# Tuning a nanobody against a Rhodobacterales toxin

The target is a toxin from Rhodobacterales, or possibly one domain of it. The site of interest is mostly helical, with an adjoining loop near the N-terminus, and mixes aromatic, aliphatic and charged side chains.

Target sequence: MADPRWVIRPAARADLAAIWRYGLETWGEAQADAYADSLFALFDLLADFPEMARERSEFTPPVRIHPSGAHLVIYRLEQGCPDILRILHARQDLTAYLSE

Starting nanobody (VHH): QWQLVESGGGLVQAGGSLRLSCTASGFDVRIYQMGWYRQTAGNEREWVAFIWLGGYTEYADSVEGRFTISRDNAKNTVYLQMNSLKPEDTAVYYCAADSLENRASYDFDYWGQGTPVTVSS

Here is the predicted structure of the unmutated complex.
């Protein structure tokens, strides 16, 4: 396998860092680490089953959305590989964050 | 004011081991994505291993099972333990750090100067 199992866009990397830092400040390192582990475990699962979440054509371009804890992992497939676009809190207005 | 300093490179026979160290100053390795890259003459740098916030690790296929990236937060240091070394692992190894705050770019924020590793047959 010459390519990564999944890739993560700069905006999603920033989302992940913000989530982890918030968890560190709010609940401490152990809980922040455990939450981050659950997100990475989901990325690995998406690599194994890239189409497990349906494509949502109400967004432009269309995306796939899978929950993880309090967040939603927003991704697309690039040649069968998950491309992680954003990690947004489940209560956020997805249209505001995805239409740009 | 920021700095990444690699050490631990050298000459080793095939099948041997080396441990590379990367000590950071001016920032906390815990809150950055840290990684190792390597470069051979005439080629682009290639990623070797990443360690993410929270301790999640990733490895290039060519090194998985032989190399281990780790972090010592108290020493502000990232390590690359390289076992079962092959001549193909001969390269200059670079430490890199990314704050993950740049929403527009994949580029790593900081790079070390590199530490050469030579694996003889």
């Amino acid at each position: 396998m010459a390519d990564p199992r999944w890739v993560i866009r700069p905006a999603a990397r920033a989302d992940l860092a913000a989530i982890w830092r918030y968890g560190l400040e709010t609940w401490g390192e152990a809980q922040a680490d455990a939450y981050a582990d659950s997100l990475f475990a989901l990325f690995d699962l998406l690599a194994d089953f890239p189409e497990m979440a349906r494509e949502r054509s109400e967004f432009t371009p269309p995306v796939r959305i899978h929950p993880s804890g309090a967040h939603l992992v927003i991704y697309r497939l690039e040649q069968g590989c998950p491309d992680i676009l954003r990690i947004l809190h489940a209560r956020q207005d997805l249209t505001a964050y995805l239409s740009e | 004011q920021w700095q990444l300093v690699e050490s631990g490179g050298g000459l080793v026979q095939a099948g041997g081991s080396l441990r590379l160290s990367c000590t950071a100053s001016g920032f906390d390795v815990r809150i950055y994505q840290m990684g190792w890259y390597r470069q051979t003459a005439g080629n682009e740098r290639e990623w070797v291993a990443f360690i993410w916030l929270g301790g999640y690790t990733e490895y290039a296929d060519s090194v998985e099972g032989r190399f281990t990236i780790s972090r010592d937060n108290a020493k502000n240091t990232v390590y690359l333990q390289m076992n079962s070394l092959k001549p193909e692992d001969t390269a200059v190894y670079y430490c890199a750090a990314d704050s993950l705050e740049n929403r527009a770019s994949y580029d790593f924020d900081y790079w070390g100067q590199g530490t050469p590793v030579t694996v003889s047959s």

Residues are numbered sequentially along each chain, not by an antibody scheme. Every statement about binding here rests on computed structures and scores, not on experiments. Each candidate is made by mutating the binder's running best, initially the starting nanobody, and is compared with it.

## The three binding loops

The first candidate carries S99E in CDR3, and it scores below the starting design. A small hydroxyl side chain becomes a longer, negatively charged one. Neither version can be placed reliably on the toxin, so no contact explains the difference.

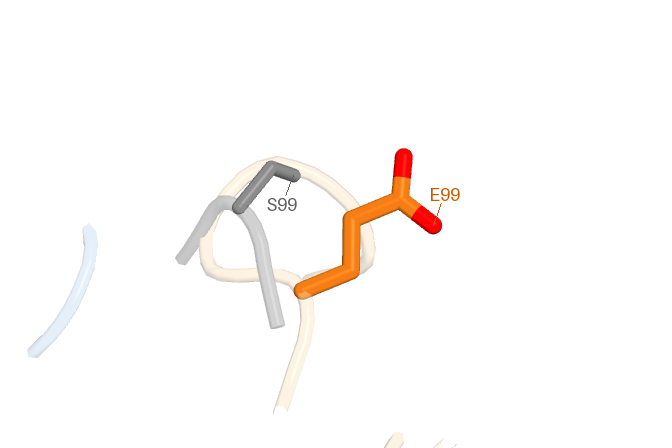
S99E, with no target residue near enough to draw; close-ups show the old side chain in gray, the new one in orange and target residues in blue. In every panel, a dashed line is a polar contact in that particular model; the text counts only contacts that most of the models share.

With Q33E in CDR1, predicted affinity falls. Glutamate has nearly the shape of glutamine, which suggests that charge or hydrogen bonding matters, but the binding geometry is uncertain before and after.

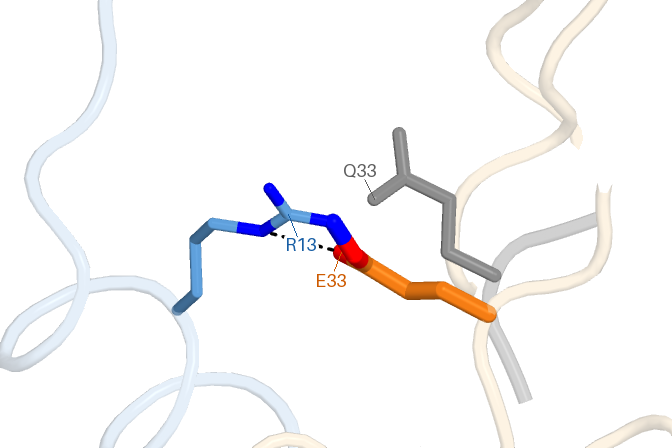
Q33E, shown with the target's Arg13.

R30N, also in CDR1, gives a poorer predicted binder. It exchanges a long, positive side chain for a short, neutral amide. Without a trustworthy model of either complex, the cause stays open.

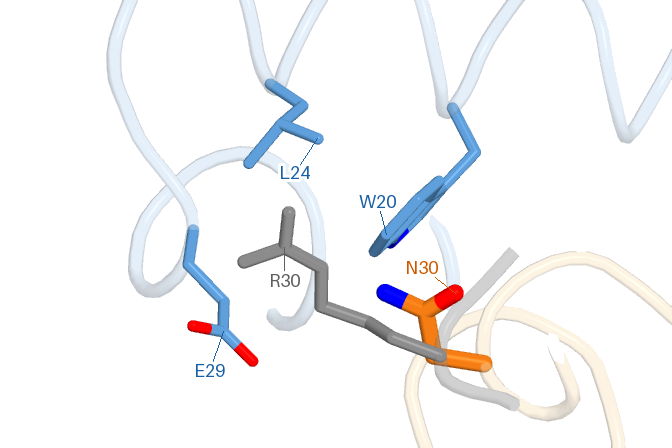
R30N, with the target's Trp20, Leu24 and Glu29.

In CDR3, L100F has a negative predicted effect. The position stays hydrophobic but gains a bulky, flat ring. Shape may be the issue, although neither design settles into an orientation that could show this.

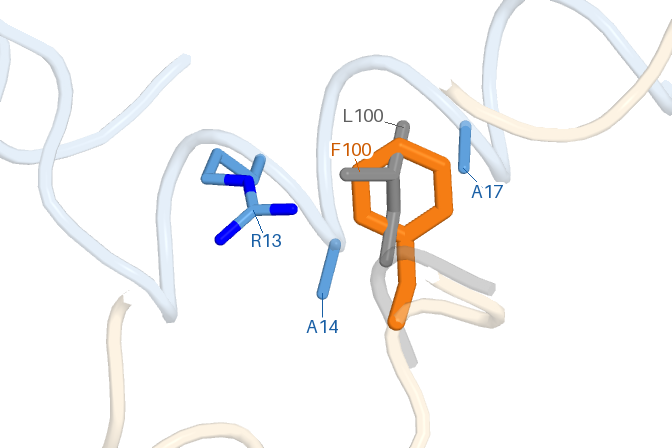
L100F, alongside target residues Arg13, Ala14 and Ala17.

The next candidate combines W52M and Y56L in CDR2 and is predicted to bind worse. Two aromatic rings give way to smaller hydrophobic side chains. The complex remains poorly defined, and the two mutations cannot be judged separately.

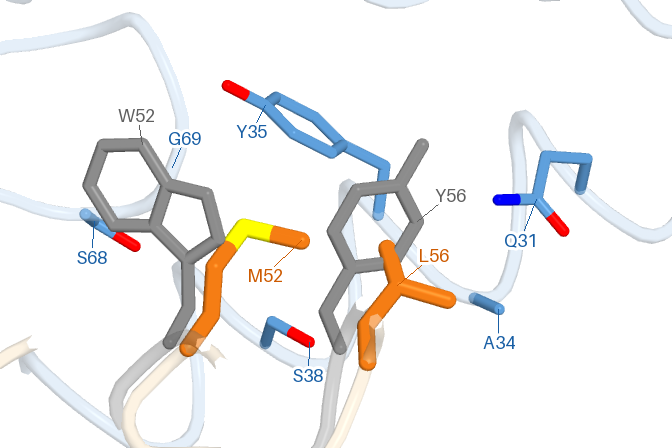
W52M and Y56L, with the old binder laid onto the new pose and target residues including Gln31, Ala34, Tyr35 and Ser38.

Pairing R30L in CDR1 with W52L in CDR2 produces a candidate that scores below the running best, again with no dependable contacts. Both candidates that replace the binder's Trp52 lose ground. This hints that its large ring is useful, though neither changes it alone.

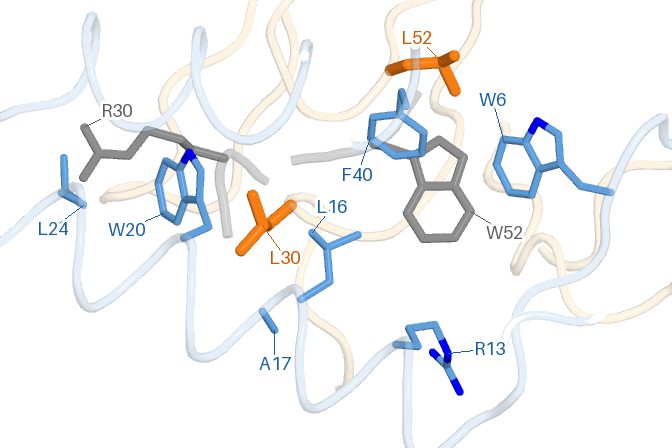
R30L and W52L, with target residues including Arg13, Trp20, Leu24 and Phe40.

When G54V is made in CDR2, predicted affinity falls. Glycine fits tight spaces and allows backbone turns that branched valine resists. Either property could matter, but the placement is too uncertain to tell.

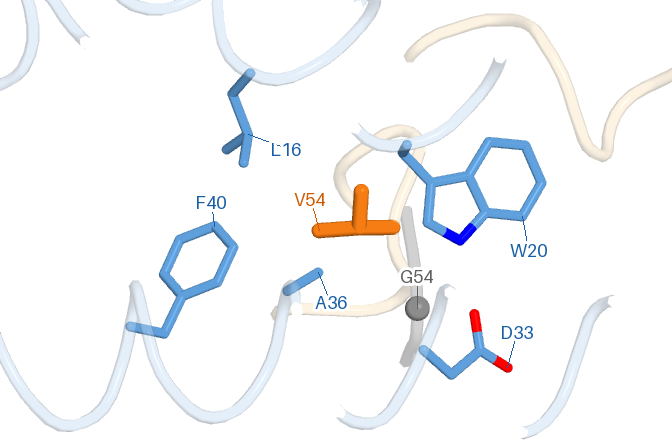
G54V, with the target's Leu16, Trp20, Asp33, Ala36 and Phe40.

R30V in CDR1 is a poorer predicted binder, still lacking a clear binding mode. Polar and hydrophobic replacements for the binder's Arg30 have now both fared worse, perhaps because they give up its reach or charge. The starting design remains the running best.

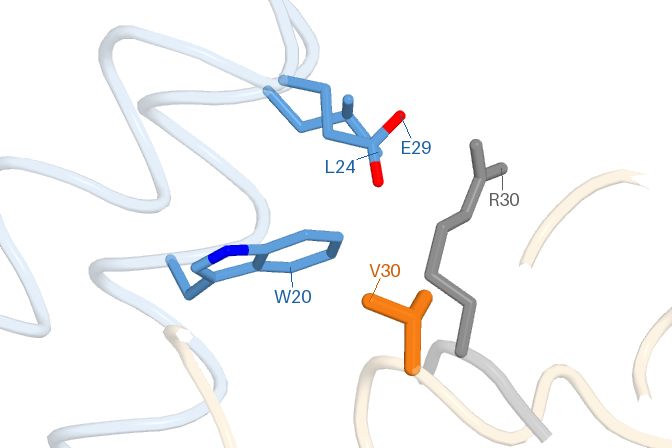
R30V, shown with target residues Trp20, Leu24 and Glu29.

The next mutation is I31F in CDR1, and predicted affinity rises sharply. With isoleucine the nanobody has no reliable position on the toxin, whereas with phenylalanine the modelled complex is well defined. The binder's Phe31 rests against the target's Trp20 and Leu24, and its backbone forms a hydrogen bond to the target's Arg21.

Trp20 and Leu24 lie about one helical turn apart, so they present a shared hydrophobic patch. A broad aromatic ring plausibly covers it more fully than isoleucine can. I31F is carried forward in the new running best.

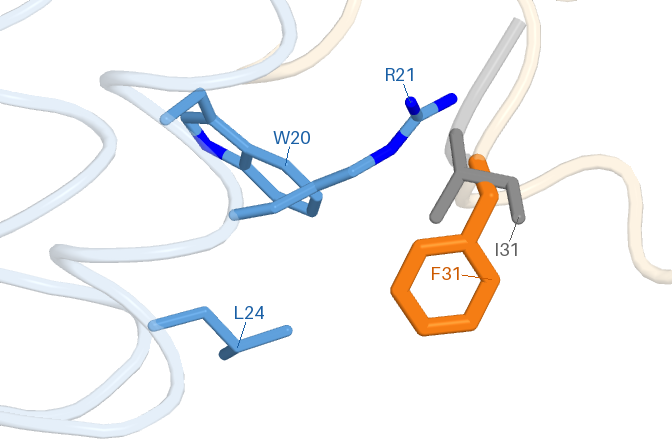
I31F, with the target's Trp20, Arg21 and Leu24.

## CDR3 and CDR2 along the target's helices

R103Y in CDR3 scores below the running best. The binder's Arg103 lies against the target's Ala11 and Ala14 and forms a salt bridge with Asp15, while sitting near the like charge of the target's Arg86. Tyrosine keeps the alanine contacts but removes both the attraction and the possible repulsion. From this candidate alone, the cost could lie in the lost charge or in the bulky ring.

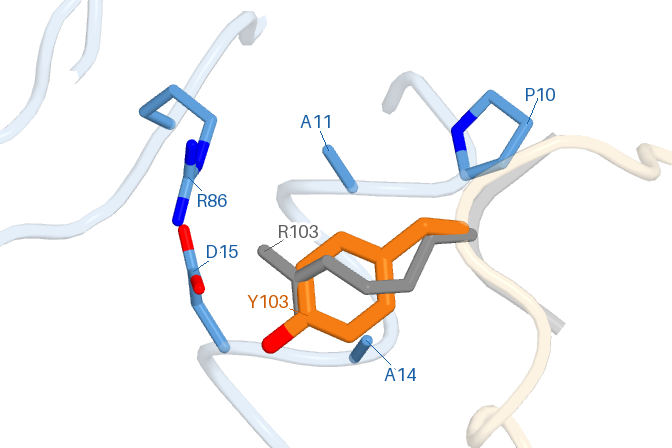
R103Y, with target residues Pro10, Ala11, Ala14, Asp15 and Arg86.

A candidate with G54R in CDR2 is predicted to bind far worse. The binder's Gly54 only grazes the target's Trp20 and Asp33, and with arginine the complex loses its defined arrangement. A positive charge near an aspartate can look attractive, but the side chain has to fit first. Together with G54V, this suggests a need for glycine's small size or backbone freedom.

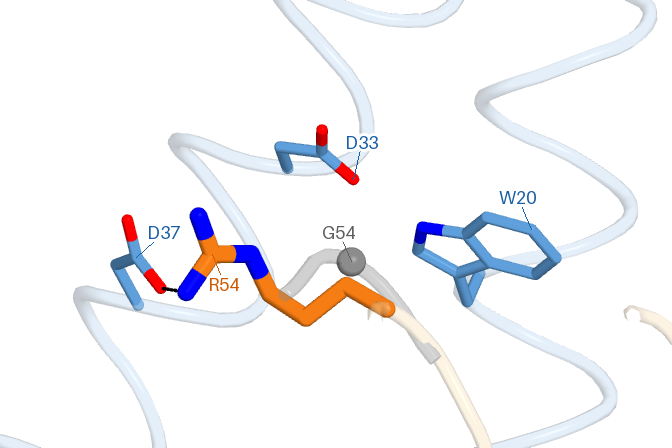
G54R, alongside the target's Trp20, Asp33 and Asp37.

For E101D and S105I together in CDR3, the predicted effect is strongly negative. Beforehand, the binder's Glu101 makes a salt bridge with the target's Arg21, and Ser105 brushes the target's Pro10 and Arg13. Afterward, the nanobody cannot be positioned with confidence. The shorter aspartate may fail to reach its partner, or isoleucine may crowd the interface, and this pairing cannot distinguish the two.

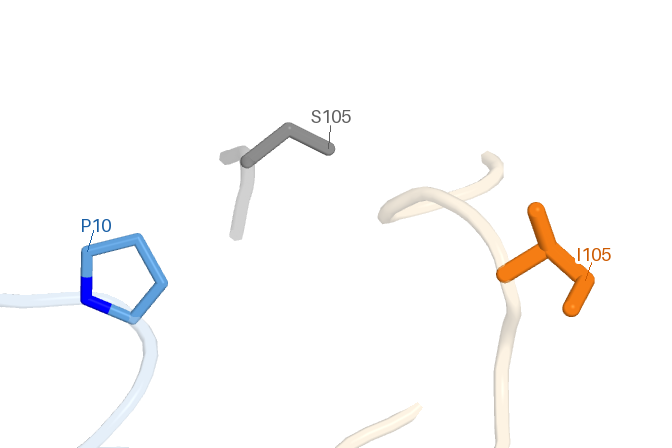
S105I, with the variant laid onto the earlier design's pose and the target's Pro10 drawn.

R103Q in CDR3 leaves predicted affinity about unchanged and is not carried forward. Like tyrosine, glutamine keeps contact with the target's Ala11 and Ala14 while giving up both the Asp15 salt bridge and the like charge near Arg86. Losing that bridge therefore cannot by itself explain R103Y. Arginine's attraction and repulsion may roughly cancel, with a flexible side chain fitting better than a rigid ring.

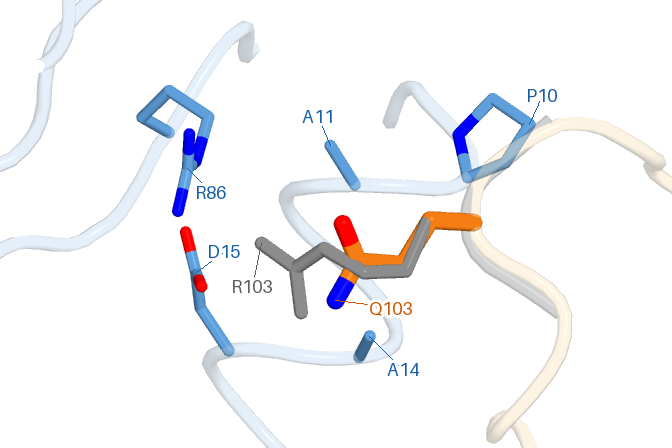
R103Q, with the target's Pro10, Ala11, Ala14, Asp15 and Arg86.

## The target's N-terminal loop and neighboring helix

E58Q in CDR2 makes a better predicted binder and becomes the running best. Both glutamate and glutamine lie against the target's Trp6. A neutral amide may be easier to shield from water beside that ring than a charged carboxylate.

Contacts also shift elsewhere. The binder's Arg30 now meets the target's Leu24, while the binder's Tyr106 loses its hydrogen bond to the target's Ile8 backbone and its contact with Arg13. The gain may therefore not be purely local.

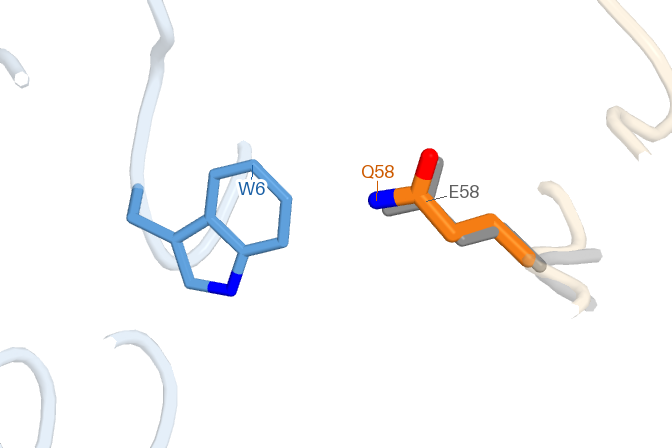
E58Q, shown with the target's Trp6.

Q33L in CDR1 and L53P in CDR2 arrive together, and the candidate scores above the running best, so both are kept. Leu33, like the glutamine before it, makes only glancing contact with the target's Arg13. Leu53 lies against the target's Ala17 and Trp20, whereas Pro53 retains only Trp20.

Elsewhere, the binder's Tyr106 regains contact with the target's Arg13. The binder also loses the salt bridge from its Asp98 to Arg13 and the hydrogen bond from its Ser99 backbone to the target's Arg21. These contacts do not readily explain the gain. Proline might stiffen CDR2 in a useful shape, or leucine might suit its surroundings better, but neither mutation can take the credit alone.

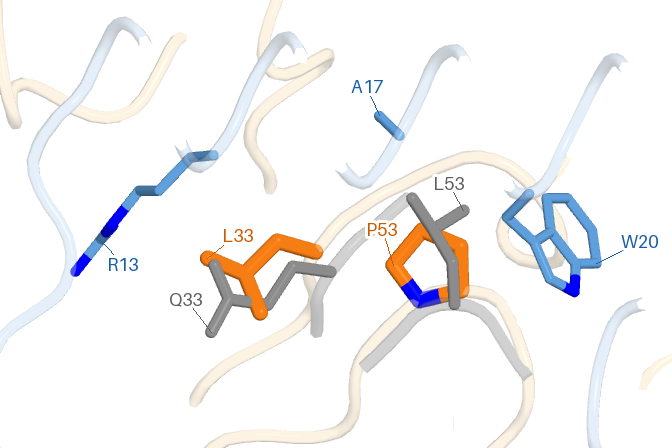
Q33L and L53P, with target residues Arg13, Ala17 and Trp20.

With Y106E in CDR3, predicted affinity falls. The binder's Tyr106 spans the target's Arg9, Pro10 and Arg13, while glutamate keeps only Pro10 and forms no salt bridge with either arginine. The ring's broad contact surface seems to be worth more here than a complementary charge.

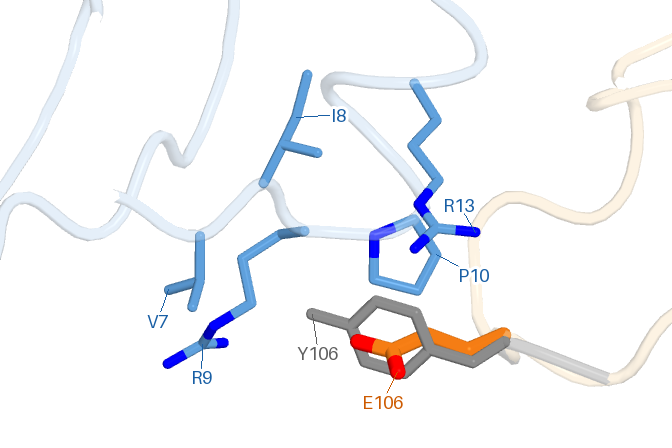
Y106E, with the target's Val7, Ile8, Arg9, Pro10 and Arg13.

Combining L33Q in CDR1 with G54K in CDR2 yields a far poorer predicted binder. In the running best, Leu33 lightly contacts the target's Arg13, and Gly54 skims its Trp20 and Asp33. The candidate has no reliable bound orientation. Lysine is the likelier cause, since Gln33 appears in earlier well-defined complexes and the other replacements for Gly54 also do badly, but its effect is not isolated.

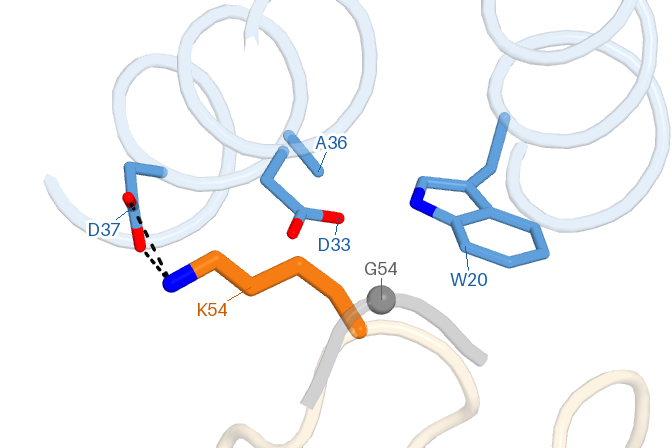
G54K, with target residues Trp20, Asp33, Ala36 and Asp37.

## The whole interface

The best design overall carries I31F, Q33L, L53P and E58Q. It is predicted to bind far better than the starting nanobody, and its interface is modelled with confidence.

Final sequence: QWQLVESGGGLVQAGGSLRLSCTASGFDVRFYLMGWYRQTAGNEREWVAFIWPGGYTQYADSVEGRFTISRDNAKNTVYLQMNSLKPEDTAVYYCAADSLENRASYDFDYWGQGTPVTVSS

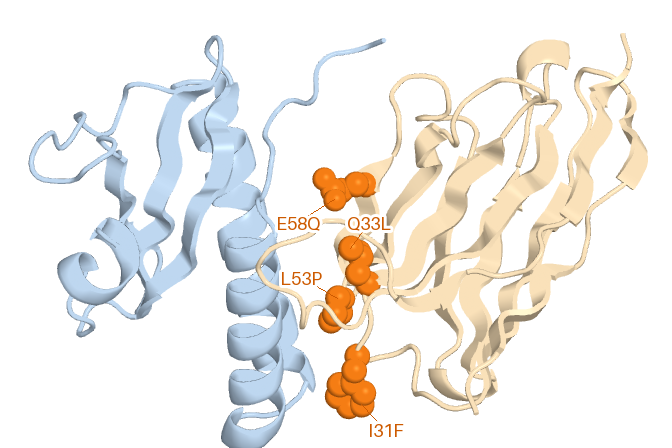
The whole final complex, with the target in pale blue, the binder in pale orange and side chains that differ from the start as orange spheres.

The predictions favor a binder that covers the target's hydrophobic helical surface. The clearest preference is for an aromatic ring at binder position 31, where phenylalanine meets the target's Trp20, Arg21 and Leu24. The binder's Arg30 and Pro53 also gather around Trp20. Its Trp52 lies against the target's Ile8, Arg13 and Phe40, and its Tyr56 joins in at Phe40, although these two aromatics are tested only in paired mutations.

Toward the target's N-terminus, the predictions favor neutral glutamine at binder position 58 against Trp6, and tyrosine at 106 across Arg9, Pro10 and Arg13. The binder's framework adds a contact from Asp61 to the target's Ala2. Along the helix, leucine is preferred to phenylalanine at binder position 100, beside the target's Arg13 and Ala17. The binder's Arg103 hydrogen-bonds to the target's Ala11 backbone and pairs with Asp15, yet glutamine does about as well when tested, so a flexible polar side chain may suffice.

The predictions argue against adding a bulky side chain at binder position 54, shortening Arg30, or combining E101D with S105I. They also disfavor glutamate at binder positions 33, 58, 99 and 106. Despite the site's several arginines, it appears to reward well-fitted packing more reliably than added negative charge.